The binder covers a surface made of a loop, two short helical stretches and neighboring strands on a peptidase from Weeksellaceae, or possibly one domain of it. The binder is an antibody Fv, with VH and VL each numbered sequentially. All structures here are models, so every effect on binding is a prediction and not a measurement.

Target sequence: MSTHLYIATAKKQYGKLAKGMFVEITIRNASRPPTQKEVLEAINEKYGDKTAVNGLSLSNFDIAKQ

Starting binder: VH: EVKLLESGGGLVQPGGSLKLSCAASGFTFSDYWMNWVRQAPGKGLEWIGEISPDGSYINYTPSLKDKFIISRDNAKNTLYLQMIKVRSEDTALYYCVRSDNDDHSFVSWGQGTLVTVSA VL: QAVVTQESALTTSPGETVTLTCRSSTGAVTEDNLANWVQEKPDHLFTGLIGGTSNRFPGVPARFSGSLIGDKAALTITGAQTEDEAIYFCALALDDSRVFGGGTKLTVL

Modelled complex:
Amino acid sequence: MSTHLYIATAKKQYGKLAKGMFVEITIRNASRPPTQKEVLEAINEKYGDKTAVNGLSLSNFDIAKQ
Amino acid sequence: EVKLLESGGGLVQPGGSLKLSCAASGFTFSDYWMNWVRQAPGKGLEWIGEISPDGSYINYTPSLKDKFIISRDNAKNTLYLQMIKVRSEDTALYYCVRSDNDDHSFVSWGQGTLVTVSA
Amino acid sequence: QAVVTQESALTTSPGETVTLTCRSSTGAVTEDNLANWVQEKPDHLFTGLIGGTSNRFPGVPARFSGSLIGDKAALTITGAQTEDEAIYFCALALDDSRVFGGGTKLTVL
């Protein structure tokens, strides 16, 4: 059993998504970075629906393992 | 067209070191997680590790983390693999692999560079 | 130590549907394992087909599809063609590493 913690941080403003908005994402039992879906869902849960536009690529985020 | 070209392979003695390079073109290199994967003769594929787009985070297969150093130079569009104190079981084709930006799948592969470790 | 298991070889004919499977020694394969399918053609020419269990990469023919079937990931080729003769690897993100299966050699006769 494993736990991997990542922080995804927005690089630039895109609509409601402000530069520097970030989420912590825990990946259990899988050694990998978070996916686009996981990041966008976490952003919208933390900052409000539609903060990250649907389909926004992960290239718009810095992803850091903790 | 995405292109990945590995180089720097060759014959090396056990206990030696070797640094492999992968020249990338046809995409914005600094936006992508990159990987090294190897295939020993007659064997399956083994993931060595990955490096984040800005080079600040590197994940390795745990049993391999003391044998390899992954790095990148985004100004030169180049991925590197430093091999340390090689052993005969490190004989393999070494592949440079670009991750998909959205699910980190192994999308684009180079043709590989052969490392042969021989006494 | 985690192992990913695939059929070692399968034979099919042009026009037939064939399914390749990918099993994990650590448990059922889920969407979180990000099943990824890669094709190897001679000599050592690797191309990604499918990632995130079911997402076909651009340029991959529509006859290739990915899914979860029971506890396994699956690659289905609907209407196999002679150029589909190749070795197919799956990869899973497991607890401590990304892990490849041993590969399935598909023969199309």
């Amino acid at each position: 059993m494993s736990t991997h913690l990542y922080i995804a941080t927005a690089k630039k403003q895109y609509g409601k998504l402000a530069k520097g908005m970030f989420v912590e994402i825990t990946i259990r039992n899988a050694s990998r970075p978070p996916t686009q879906k996981e990041v966008l869902e976490a952003i919208n849960e933390k900052y409000g629906d539609k903060t990250a536009v649907n389909g926004l690529s992960l290239s718009n985020f810095d992803i850091a393992k903790q | 067209e995405v292109k990945l070209l590995e180089s720097g392979g060759g014959l090396v003695q056990p206990g030696g070191s070797l640094k492999l390079s992968c020249a990338a073109s046809g995409f914005t290199f600094s936006d992508y997680w990159m990987n090294w994967v190897r295939q020993a003769p007659g064997k399956g594929l083994e993931w060595i590790g990955e490096i984040s787009p800005d080079g600040s985070y590197i994940n390795y297969t745990p049993s391999l983390k003391d044998k390899f150093i992954i790095s990148r130079d985004n100004a030169k569009n180049t991925l590197y693999l430093q091999m340390i104190k090689v052993r005969s079981e490190d004989t393999a084709l070494y592949y440079c692999v670009r991750s998909d930006n959205d699910d980190h799948s192994f999308v684009s592969w180079g043709q590989g560079t052969l490392v042969t470790v021989s006494a | 130590q985690a192992v990913v298991t695939q059929e070692s070889a399968l034979t099919t004919s042009p026009g037939e549907t064939v399914t390749l499977t990918c099993r994990s020694s650590t448990g059922a394969v889920t969407e979180d394992n990000l099943a990824n399918w890669v094709q190897e053609k001679p000599d050592h020419l690797f191309t990604g087909l499918i990632g995130g269990t079911s997402n076909r990469f651009p340029g991959v023919p529509a006859r290739f599809s990915g899914s979860l079937i029971g506890d396994k990931a699956a690659l289905t080729i609907t209407g196999a063609q002679t150029e589909d003769e190749a070795i197919y690897f799956c990869a899973l993100a497991l607890d401590d590493s990304r892990v490849f299966g041993g590969g399935t050699k598909l023969t199309v006769l």

At the start, VL grips the target loop from N29 to T35, and VL D32 forms a salt bridge with R32. VH W33, E50 and H104 surround target P33, while CDR-H2 lies along the strand from D62 to K65. Each candidate is compared with the parent sequence, the best design up to that point.

VH D54N, in CDR-H2, is predicted to boost binding greatly. The aspartate sits near the like charge of target D62, whereas asparagine hydrogen-bonds to it, probably turning repulsion into attraction. VH Y57 also gains packing on target Y6 and VH N101 on L58, though VH D102 loses its packing on Q36. This candidate becomes the parent sequence.

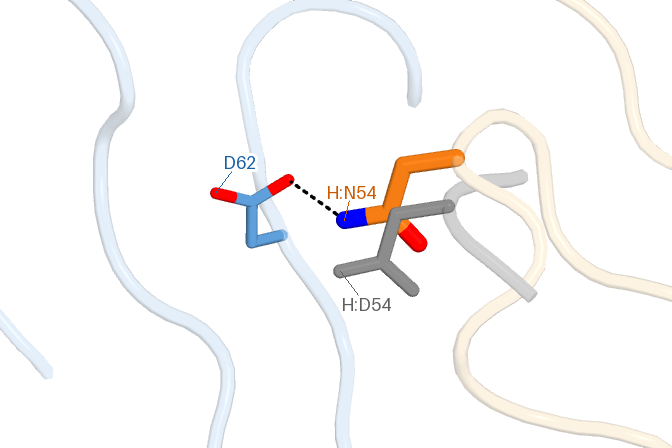
VH D54N beside target D62, with the old side chain in gray, the new one in orange and target residues in blue. Only one of the repeated predictions is pictured each time, with dashes for its possible hydrogen bonds; the text goes by what most predictions agree on, which may be fewer bonds.

VL A93M, in CDR-L3, is predicted to diminish binding sharply. Methionine rests against target R32 as alanine does, but hydrogen bonds disappear between VH N54 and target D62, and between the VL D95 backbone and target S2 and H4. The longer side chain may shift the whole Fv, and the parent sequence keeps alanine.

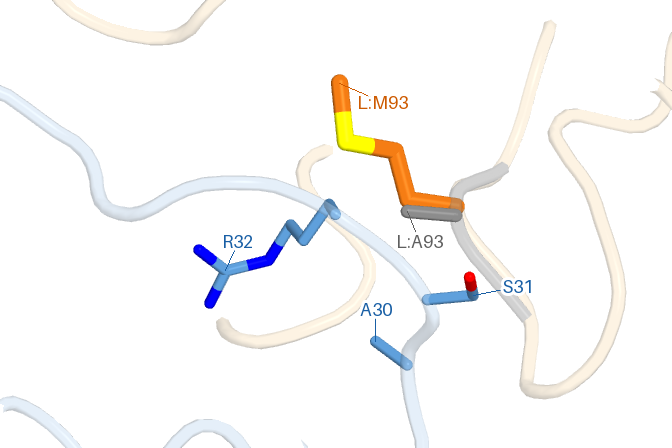
VL A93M with target A30, S31 and R32.

With VL A93K, predicted binding also falls steeply. The model finds no reliable arrangement for the complex. Lysine would put both length and positive charge against target R32, a plausible reason for the loss, and it is set aside.

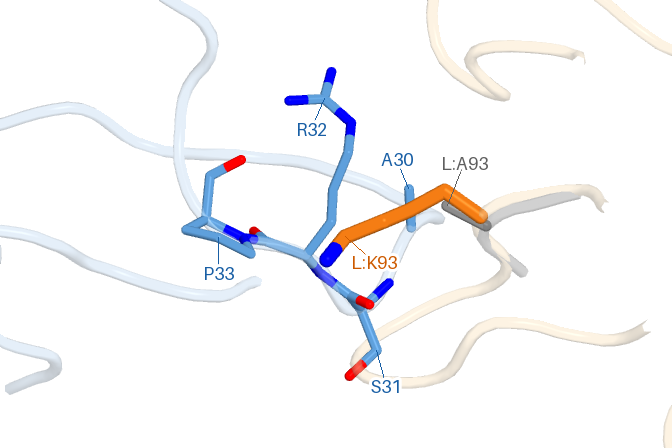
VL A93K, overlaid on the parent pose, with target A30 to P33.

Combining VH Y57R and N101Q with VL N33R and D95N is predicted to diminish binding greatly. In the parent sequence, these positions respectively touch target Y6 and K65, L58, N29 and A30 (faintly), and S2, H4 and N29. The candidate has no dependable pose, so its effect cannot be apportioned, and none of it is kept.

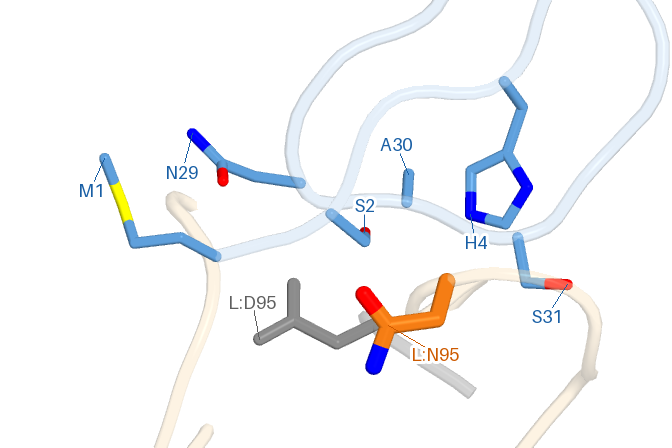
VL D95N, overlaid on the parent pose, near target S2, H4 and N29.

VL D95T alone is predicted to diminish binding. Threonine retains the backbone hydrogen bond to target S2 and the packing on N29, but gives up the other S2 contacts and the bond to H4. This looser hold on the target's N-terminus may contribute, and aspartate stays.

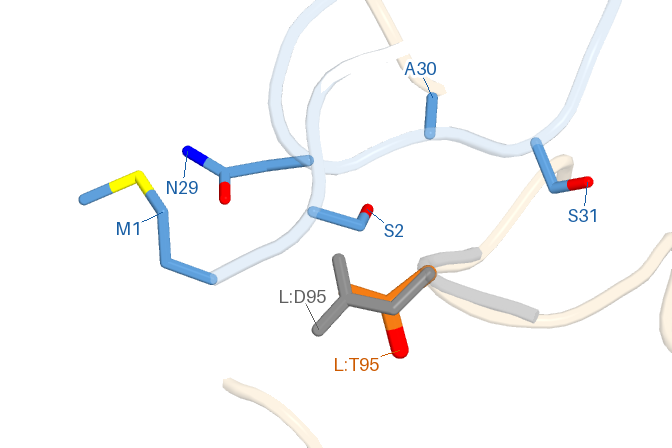
VL D95T near target S2 and N29.

For VL L94W, the prediction is greatly diminished binding. The leucine's backbone hydrogen-bonds to that of target S31, while the tryptophan candidate cannot be placed with confidence. A bulky indole may disturb this close approach to the loop, and leucine is retained.

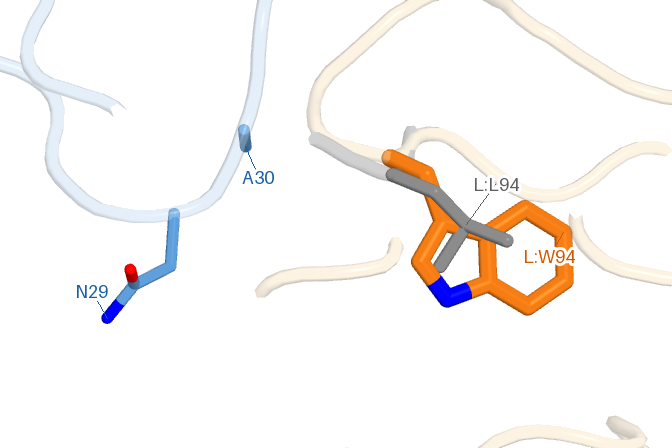
VL L94W with target N29 and A30.

VH Y57R on its own is predicted to diminish binding severely. Tyrosine lies against target Y6 and K65, but with arginine the complex has no convincing pose. A positive charge probably suits this patch poorly, given the lysine. The parent sequence is unchanged.

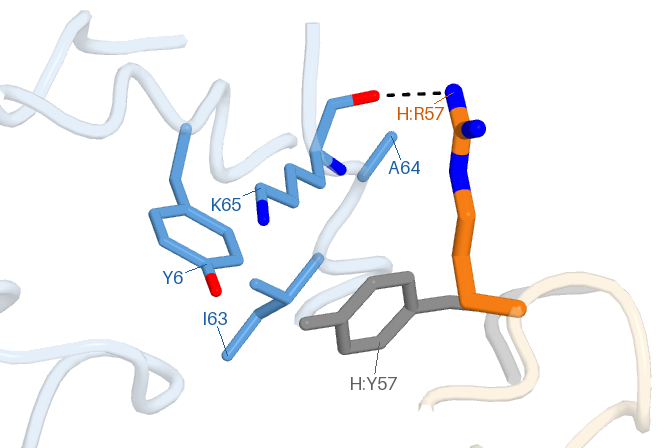
VH Y57R with target Y6, I63, A64 and K65.

VH D102Y together with VL L34R, A93I and L94K is predicted to diminish binding greatly. The original residues supply backbone bonds to target Q36 and S31 and packing on R32 and T35, and the new contacts cannot be modeled reliably. Two added positive charges near R32 are a possible cause, but no substitution is isolated, and all are dropped.

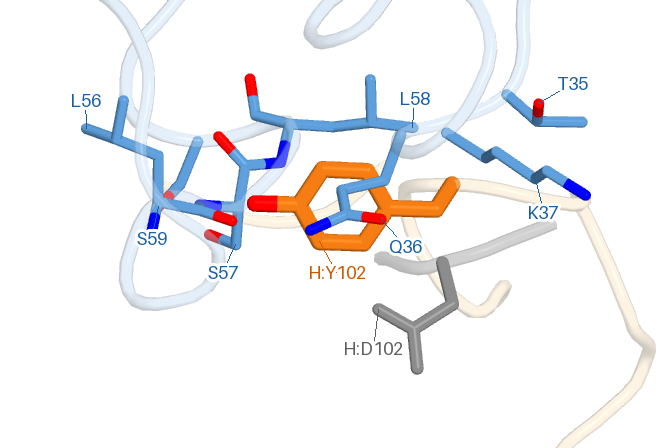
VH D102Y, overlaid on the parent pose, near target T35, Q36 and L58.

VH Y57L is predicted to boost binding. Leucine keeps the contacts with target Y6 and K65 and adds I63 and A64, suggesting that a compact, branched hydrocarbon fits this strand better than an aromatic ring. The gain comes even though VL D95 loses some contacts with target S2 and H4. Leucine joins the parent sequence.

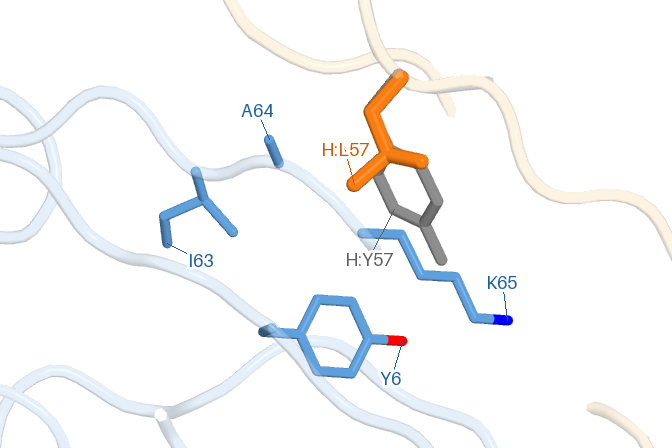
VH Y57L with target Y6, I63, A64 and K65.

A candidate carrying VH D103S and H104W with VL A93L and D95Y shows a large predicted drop in binding. In the parent sequence, VH H104 packs against target P33 and L58 and hydrogen-bonds to the P34 backbone, while VH D103 only grazes T35. The two VL positions meet R32, S2 and N29. Three enlarged side chains may crowd the interface, but no trustworthy pose is available to show this, and the set is discarded.

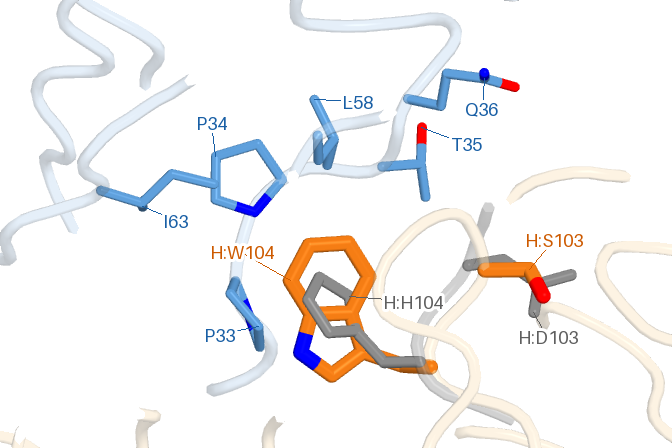
VH H104W and D103S near target P33 to Q36 and L58.

VH W33L, S56L and D103S plus VL D95N are predicted to diminish binding strongly. VH L33 only brushes target P33, where tryptophan covers both P33 and I63. VH L56 finds no stable partner, S103 stays marginal, and VL N95 loses the bond to target S2. VH L57 also leaves Y6 and A64, and new hydrogen bonds to target S57, S59 and Q36 apparently do not compensate. Lost nonpolar packing may be responsible, and the parent sequence stands.

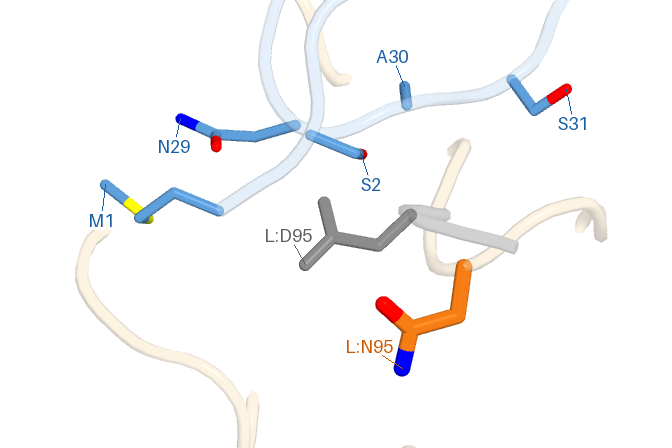
VL D95N near target S2 and N29.

VH S99A, in CDR-H3, leaves predicted binding essentially unchanged. Neither residue makes a lasting contact with the target, which is consistent with the hydroxyl mattering little. Serine is kept.

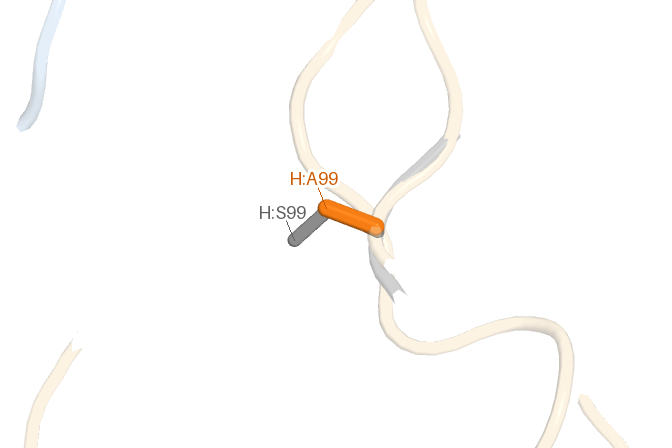
VH S99A, with no target residue close enough to be drawn.

VH S52T, D102I and S105A with VL D95S are predicted to boost binding. VH T52 makes slight contact with target I63 as VH L57 loses it, VH I102 preserves the backbone bond to Q36, and VH A105 has no steady partner. VL S95 keeps its backbone bond to S2 but leaves N29. These contacts do not explain the gain or single out a substitution. All four enter the parent sequence.

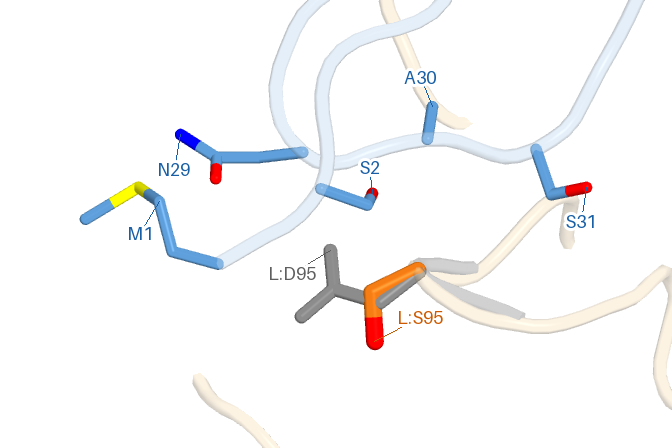
VL D95S near target S2 and N29.

VH L57R is predicted to diminish binding greatly. Arginine trades packing on target Y6, A64 and K65 for a hydrogen bond to the K65 backbone. VH E50 also loses contact with target P33, and VL D96 its backbone bond to S31. As with Y57R, the result suggests that this site favors an uncharged packing surface, and leucine remains.

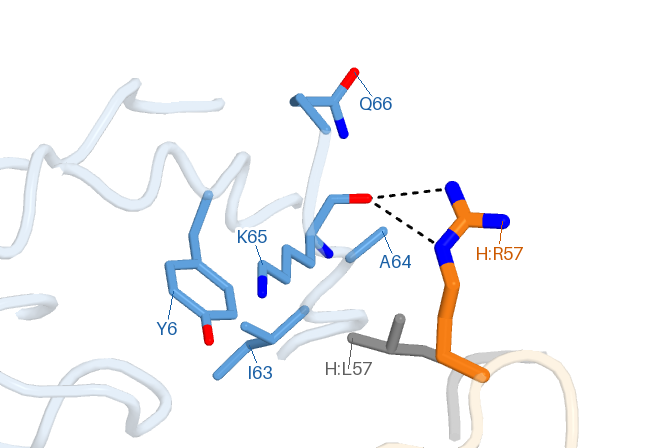
VH L57R with target Y6 and I63 to Q66.

VL S95L makes no appreciable difference to predicted binding. Leucine keeps the backbone bond to target S2 and adds packing on N29, so that packing seems to be worth little. The parent sequence retains serine.

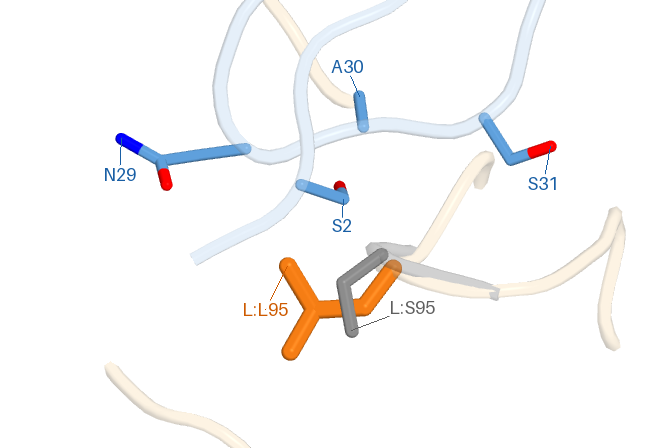
VL S95L with target S2 and N29 to S31.

The CDR-H3 substitution VH N101D is predicted to diminish binding. The backbone bond to target L58 survives, but packing moves from L58 and S59 to S57, which also gains a hydrogen bond. VH I102 picks up contact with Q36. The cost may lie in the lost packing or in partly burying a charge, and asparagine is kept.

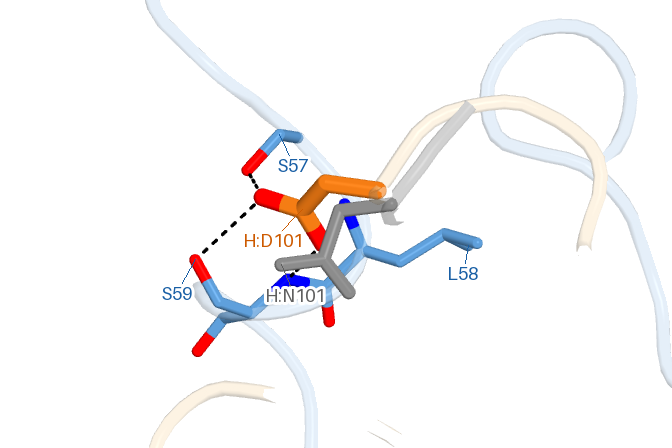
VH N101D with target S57, L58 and S59.

VH S99G, I102D and A105S with VL S95D are predicted to diminish binding sharply. VH positions 99 and 105 remain without steady contacts, and VH D102 keeps the bond to target Q36. VL D95 adds contacts with M1, S2, H4 and N29, and VH D103 with T35, while VH L57 loses Y6. Extra contacts therefore need not help. Restored negative charges or a more flexible CDR-H3 could be at fault, but the effects cannot be separated, and none is adopted.

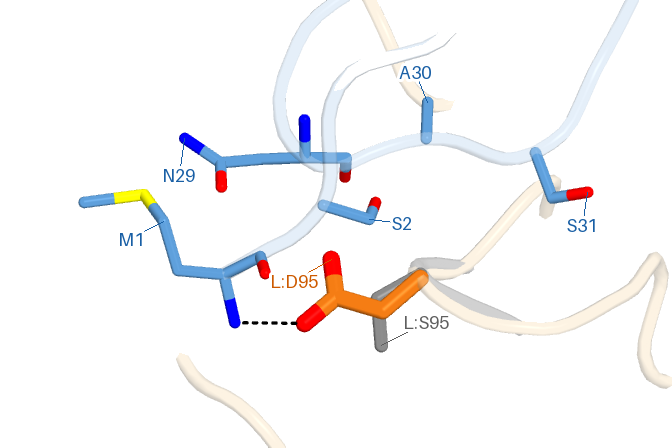
VL S95D near target M1, S2 and N29.

Predicted binding holds about level with VL S97G. Both residues only skim target S31. The backbone bonds from VL S95 to target S2 and from VL D96 to S31 disappear at no evident cost, and the parent sequence stays as it is.

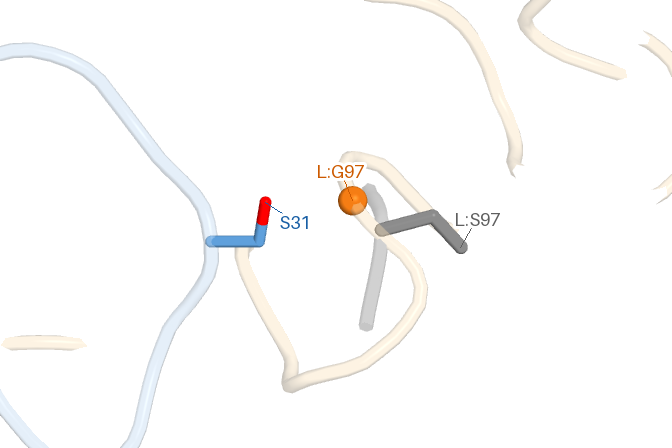
VL S97G with target S31.

The best design overall carries VH S52T, D54N, Y57L, D102I and S105A with VL D95S. Its interface is modeled with confidence, and it is predicted to bind far better than the starting design.

Final binder: VH: EVKLLESGGGLVQPGGSLKLSCAASGFTFSDYWMNWVRQAPGKGLEWIGEITPNGSLINYTPSLKDKFIISRDNAKNTLYLQMIKVRSEDTALYYCVRSDNIDHAFVSWGQGTLVTVSA VL: QAVVTQESALTTSPGETVTLTCRSSTGAVTEDNLANWVQEKPDHLFTGLIGGTSNRFPGVPARFSGSLIGDKAALTITGAQTEDEAIYFCALALSDSRVFGGGTKLTVL

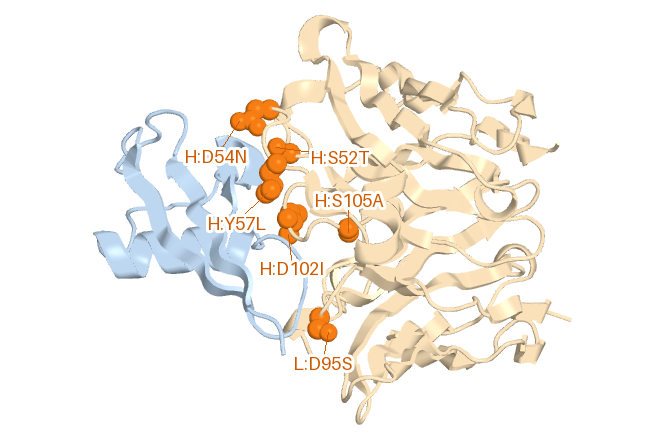
The final complex, with the target in pale blue, the binder in pale orange and side chains that differ from the start as orange spheres.

On this target, the predictions favor a close fit around the S31 to T35 loop. VL D32 supplies a negative charge for R32, VL L34 and a small VL A93 pack against it, and VH W33, E50 and H104 enclose P33. Backbone bonds join VL L94 to target S31, VH I102 to Q36 and VH N101 to L58. Along the strands, the preferred features are a neutral amide at VH 54 near D62 and a compact hydrophobic residue at VH 57 against Y6, A64 and K65, with VH N59 hydrogen-bonding to Y6. VL 95 accepts serine or leucine about equally. The predictions argue against acidic residues at VH 54 and 101, arginine at VH 57, long side chains at VL 93 and tryptophan at VL 94.